# Editing a minibinder against a HEPN domain protein

The target is a HEPN domain protein from Bacillota.

Target sequence: MDLASAEHLLNMHPTPMEVICYHCQQSAEKYLKSYLVLRGKNPPKTHDLDELCKLCSETHDGFGKVADHCSDLTAYGVQTRYPMGLTLEERDTSQALNGARAIREFILALAAELAG

Starting binder: MSKREELVKELVELFKSYSSEERVEFASALEVYIEEASKKGKPLEEEIAKLIYDEIKKEMSPEELRELRNYEVKPEGYYQIYILMRRVWREIRQ

All structures and binding outcomes here are computed predictions, not measurements.

## Design 1: G77->A + Q80->E

In the binder's fifth helix, G77 grazes target P83 and M84. Q80 rests against target Y82, M84 and L86 and hydrogen-bonds to the M84 backbone. Is G77->A + Q80->E neutral for binding?

Result: No, it is predicted to be beneficial, and this becomes the working design. E80 keeps the packing and adds backbone hydrogen bonds to target G85 and L86, though binder R87 loses its salt bridge to target E89. A carboxylate may suit this loop's backbone amides, while alanine, still only grazing the target, may steady the helix. Neither edit can be credited alone.

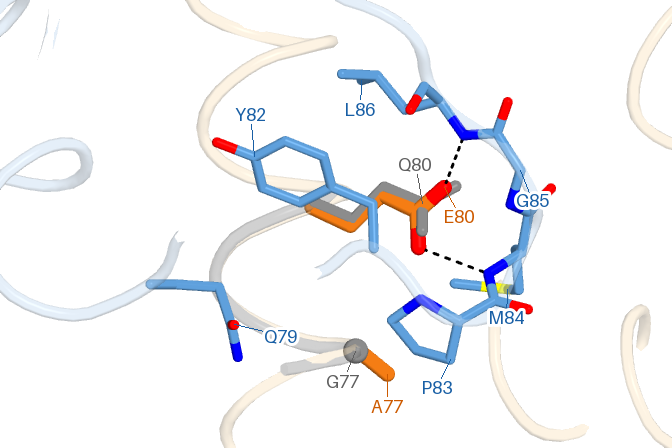
G77->A + Q80->E beside target Y82, P83, M84, G85 and L86, with old side chains gray, new ones orange and target residues blue. Only one of the repeated predictions is pictured each time, with dashes for its possible hydrogen bonds; the discussion ignores those that don't recur across predictions.

## Design 2: E45->G + R90->Q

Binder E45, in helix 3, lies near the like-charged target D68. R90, in helix 5, forms salt bridges with target D72 and D92 and touches Q95. Will E45->G + R90->Q let the binder engage more strongly?

Result: No, predicted engagement is far weaker, and no reliable binding arrangement emerges. Losing R90's charge may outweigh any relief from repulsion, but glycine could also loosen helix 3.

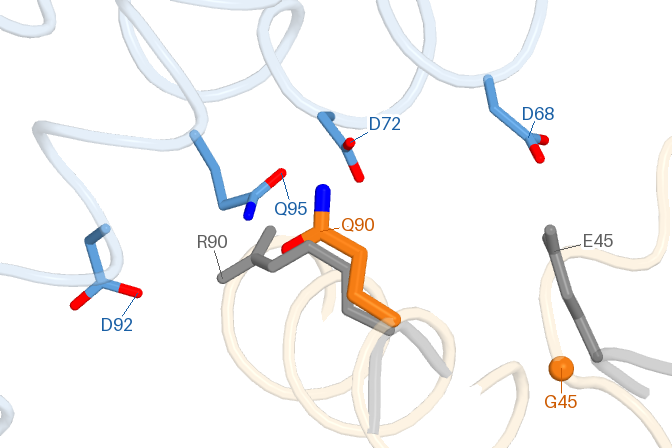
E45->G + R90->Q overlaid on the working design's pose, with target D68, D72, D92 and Q95.

## Design 3: E25->M

Binder E25, in helix 2, leans on target M84. What would you predict for target engagement after E25->M?

Result: Probably stronger engagement, so the edit joins the working design. M25 contacts both P83 and M84 of the target. A flexible, nonpolar side chain plausibly suits this hydrophobic patch better than a charged one.

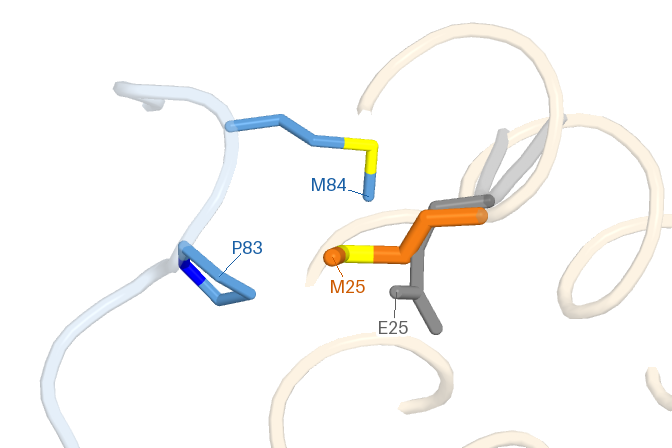
E25->M beside target P83 and M84.

## Design 4: K42->P + Y79->K

The binder's loop residue K42 forms a salt bridge with target D50 and a hydrogen bond with S71. Y79, in helix 5, covers target A75 and V78. How would K42->P + Y79->K change the interaction?

Result: It is predicted to weaken it. P42 makes no lasting contact, K79 touches only A75, and binder K40 loses its salt bridge to target D48 and its packing on D50. Lost charge pairing, poorer hydrophobic cover or both could be responsible.

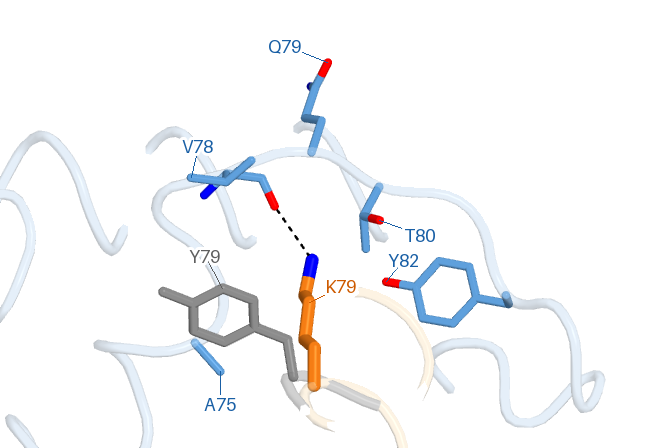
Y79->K beside target A75, V78, Q79, T80 and Y82.

## Design 5: E76->A

Binder E76, in helix 5, sits against target P83. Does the E76->A variant retain less affinity than the working design?

Result: No, its predicted affinity is about the same, and the edit is not kept. Alanine still touches P83, suggesting that this contact needs neither glutamate's length nor its charge.

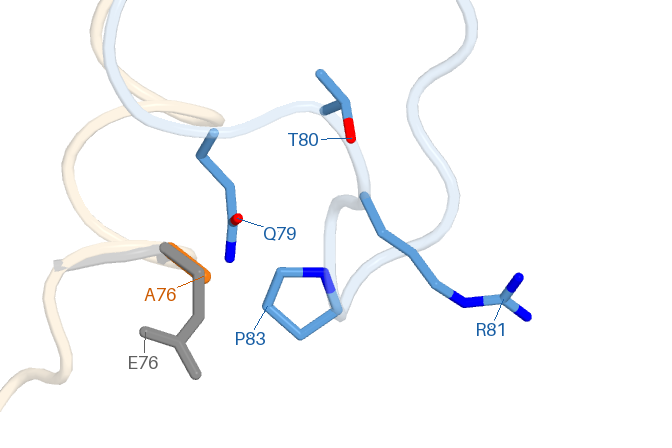
E76->A beside target Q79, T80, R81 and P83.

## Design 6: R87->E

Binder R87, in helix 5, hydrogen-bonds to the backbone of target T87, lies against E89 and forms a salt bridge with D92. Is binding impaired by R87->E?

Result: Yes, it is predicted to be severely impaired, with no dependable placement on the target. The edit puts a negative charge where target E89 and D92 would probably repel it, and glutamate cannot donate arginine's hydrogen bond.

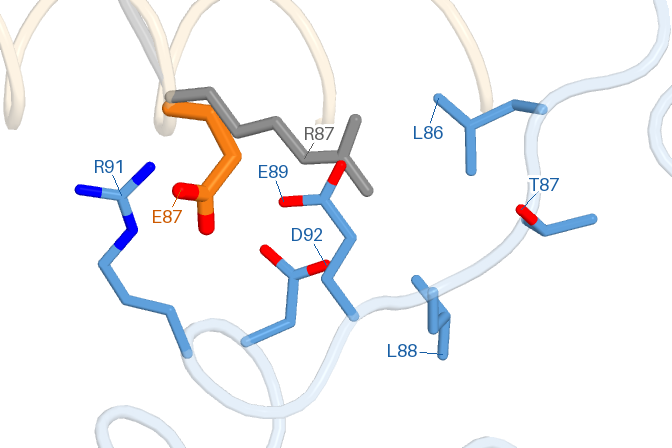
R87->E overlaid on the working design's pose, with target L86, T87, L88, E89, R91 and D92.

## Design 7: I81->Y + R90->H

In the binder's helix 5, I81 touches target M84, while R90 pairs with target D72 and contacts Q95. Is I81->Y + R90->H a neutral change?

Result: No, it is predicted to be detrimental. H90 still touches Q95 but trades the D72 salt bridge for a hydrogen bond and packing, and binder W89 gains a hydrogen bond to target D68. Y81 contacts target M84, but binder F26 no longer does. Histidine's weaker charge or crowding by tyrosine could explain the decline.

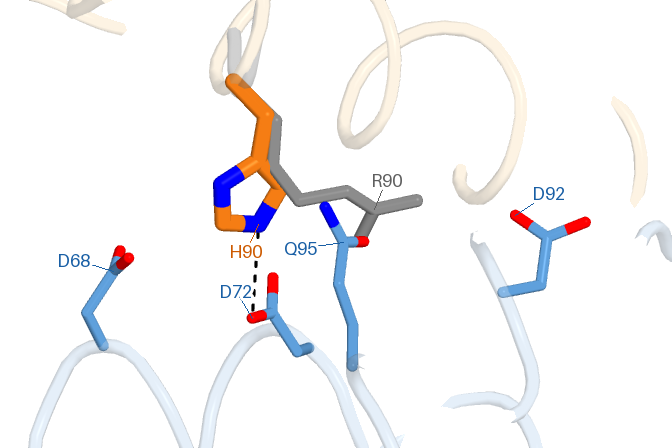
R90->H beside target D68, D72, D92 and Q95.

## Design 8: A77->F + R87->A

Binder A77 only brushes target P83 and M84, whereas R87 engages target T87, E89 and D92. Will A77->F + R87->A let the binder hold the target more strongly?

Result: No, the modelled hold is far weaker. F77 settles against target R81 and P83, but A87 has no stable contact. Nearby contacts shift, with binder I83 leaving target L88. Removing arginine is a likely cause, though phenylalanine's bulk may contribute.

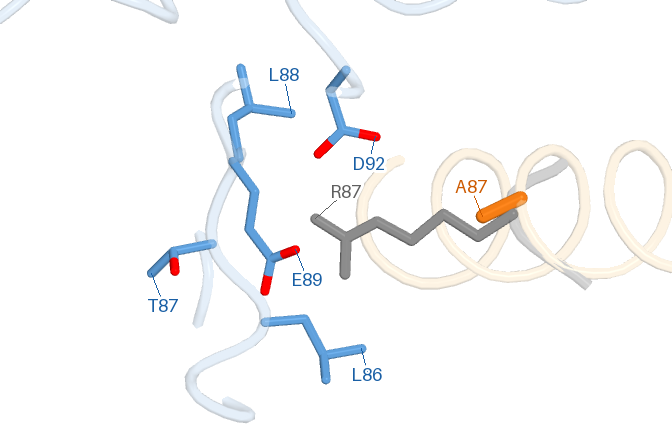
R87->A beside target L86, T87, L88, E89 and D92.

## Design 9: S61->T

S61 lies in a binder loop and has no consistent contact with the target. What consequence would you predict for S61->T?

Result: Probably no change in engagement, and the working design keeps serine. Threonine makes no lasting contact either, as expected for a conservative swap away from the interface.

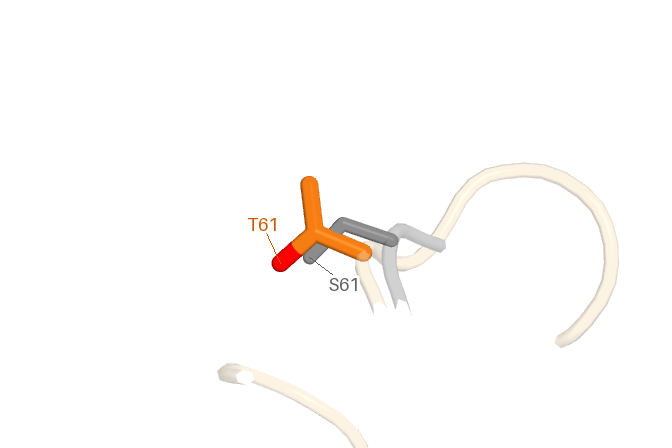
S61->T, with no target residue near enough to draw.

## Design 10: E80->V + R87->Q

Binder E80 nestles against target Y82, M84 and L86 and hydrogen-bonds to the backbone from M84 to L86. R87 engages target T87, E89 and D92. How would E80->V + R87->Q change the interaction?

Result: It is predicted to weaken it greatly, leaving the binder's position uncertain. Valine's side chain cannot hydrogen-bond and glutamine cannot form a salt bridge, so two polar anchors probably go at once.

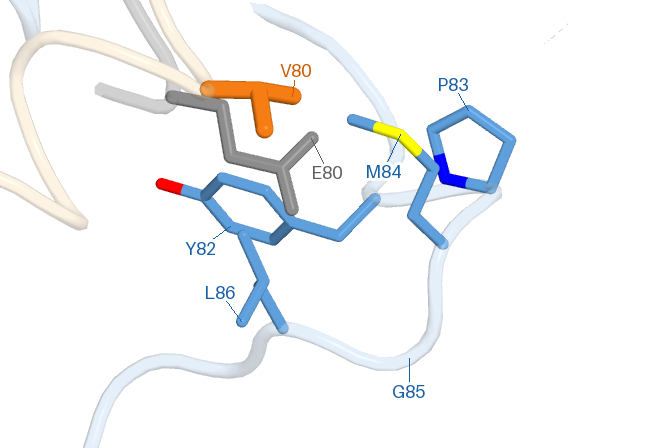
E80->V beside target Y82, P83, M84, G85 and L86.

## Design 11: M25->F + R87->K

Binder M25 covers target P83 and M84, and R87 links the target's T87 backbone with E89 and D92. Does M25->F + R87->K leave less affinity than the working design has?

Result: Yes, less is predicted. K87 keeps the D92 salt bridge but loses T87 and E89, F25 touches only M84, and binder I83 slips off target L88. Charge alone may not replace arginine's branched, hydrogen-bonding tip, although phenylalanine could share the blame.

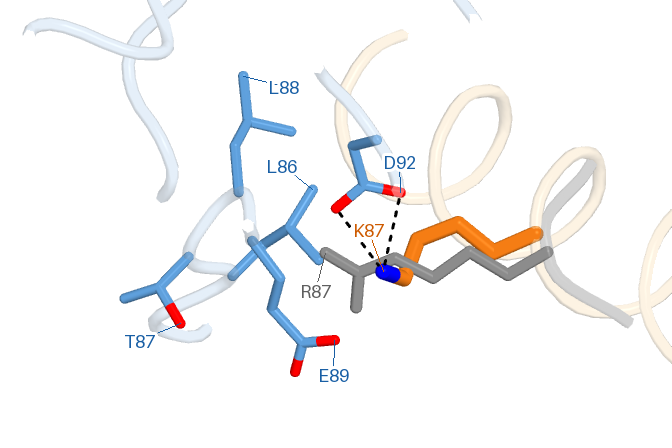
R87->K beside target L86, T87, L88, E89 and D92.

## Design 12: R93->H

Near the end of the binder's helix 5, R93 forms a salt bridge with target D68. Is binding impaired by R93->H?

Result: No, predicted binding is preserved, though the edit is not adopted. H93 makes no persistent contact, and binder E45 no longer sits near target D68. The bridge may be too exposed to matter much, or reduced repulsion may offset its loss.

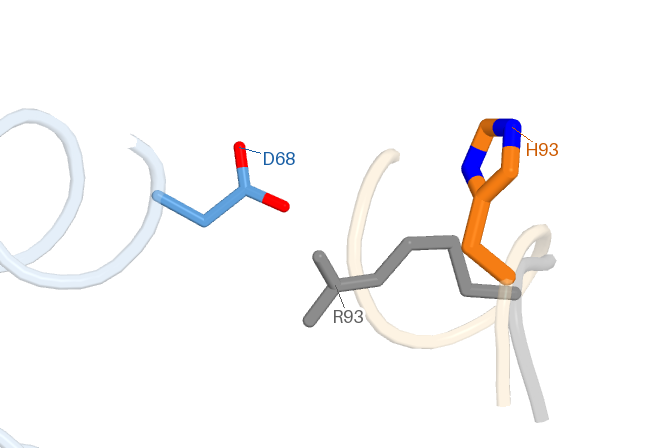
R93->H beside target D68.

## Design 13: R87->N

Binder R87 reaches the target's T87 backbone, E89 and D92. Is R87->N neutral as far as binding goes?

Result: No, it is predicted to be highly detrimental. N87 only skims D92, and binder R86 shifts from target D68 toward D72 and Y76. This single edit suggests that a short, neutral side chain cannot stand in for arginine, even if it is polar.

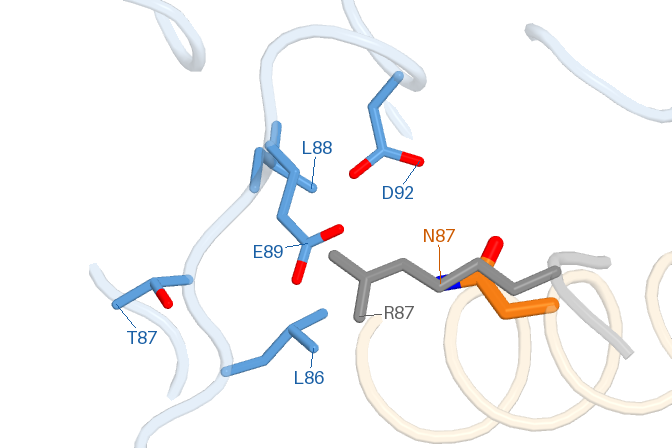
R87->N beside target L86, T87, L88, E89 and D92.

## Design 14: R4->M + R93->K

Binder R4, in helix 1, has no regular target contact, while R93 pairs with target D68. Will R4->M + R93->K let the binder engage more strongly?

Result: No, predicted engagement is about as strong, and neither edit is kept. M4 stays off the interface and K93 preserves the salt bridge. With histidine also tolerated, position 93 appears permissive.

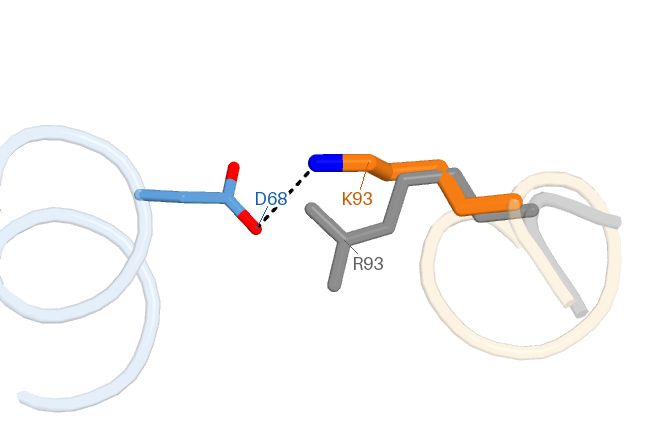
R93->K beside target D68.

## Design 15: R90->E

Binder R90 forms a salt bridge with target D72 and rests against Q95. What would you predict for engagement after R90->E?

Result: Probably much weaker engagement, with no well-defined complex in the prediction. Glutamate would face target D72 and nearby D92, likely turning attraction into repulsion. A need for positive charge also fits the paired edits that placed glutamine or histidine here.

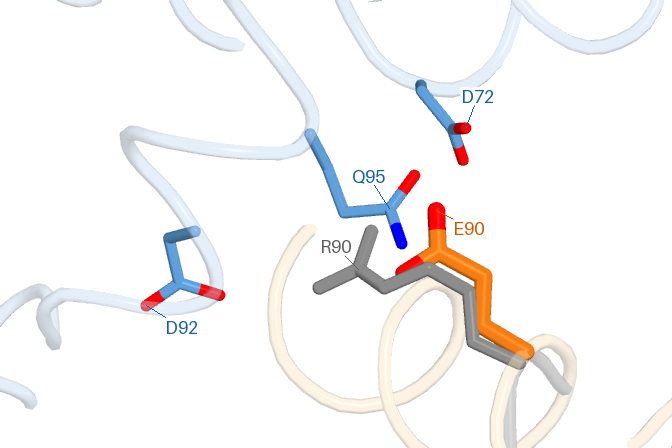
R90->E overlaid on the working design's pose, with target D72, D92 and Q95.

## Design 16: W89->Y

Binder W89, in helix 5, makes only glancing contact with target D68. How would W89->Y change the interaction?

Result: It is predicted to strengthen it, and the edit enters the working design. Y89 lies against D68, while binder R86 loses its salt bridge to that residue. The smaller ring may fit this edge better, though the contacts explain the gain only partly.

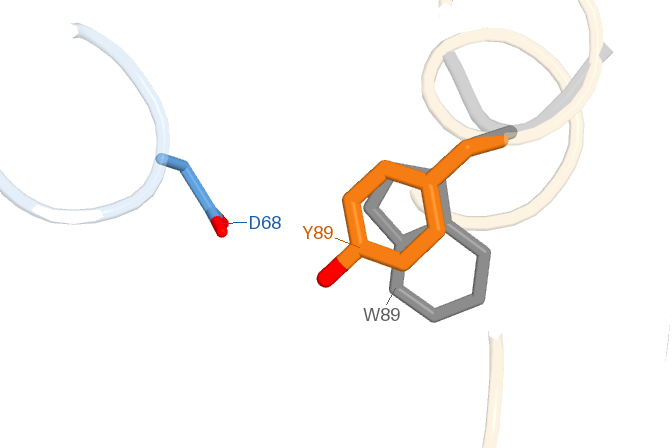
W89->Y beside target D68.

## The final design

The best design is design 16, carrying E25->M + G77->A + Q80->E + W89->Y. It is predicted to bind far better than the starting binder, with a confidently modelled interface.

Final binder: MSKREELVKELVELFKSYSSEERVMFASALEVYIEEASKKGKPLEEEIAKLIYDEIKKEMSPEELRELRNYEVKPEAYYEIYILMRRVYREIRQ

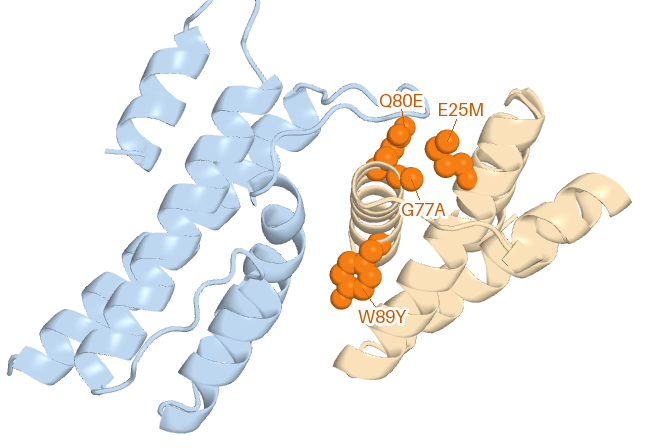
The whole final complex, with the target pale blue, the binder pale orange and side chains that differ from the start as orange spheres.

## What this target wants

The predictions favor arginine at binder positions 87 and 90, facing the target's acidic D72 and D92. R87 also bonds to the target's T87 backbone. Every variant replacing either arginine fares worse.

Around target P83 and M84, they favor nonpolar packing from binder M25, alongside Y18, F26 and I81. Binder E80 adds hydrogen bonds to that loop's backbone, though its benefit is seen only together with A77. Beside target D68, tyrosine is preferred to tryptophan at binder position 89.

Binder Y79, Y82 and I83 cover the surface around target A75, and binder K40 and K42 pair with target D50. These contacts persist in the final model, but none is tested alone. Binder positions 4, 61, 76 and 93 tolerate the substitutions tried.

Above all, the predictions argue against acidic side chains at binder 87 or 90 and short, neutral ones at 87. Evidence from paired edits also advises caution with bulky rings at binder 25, 77 and 81.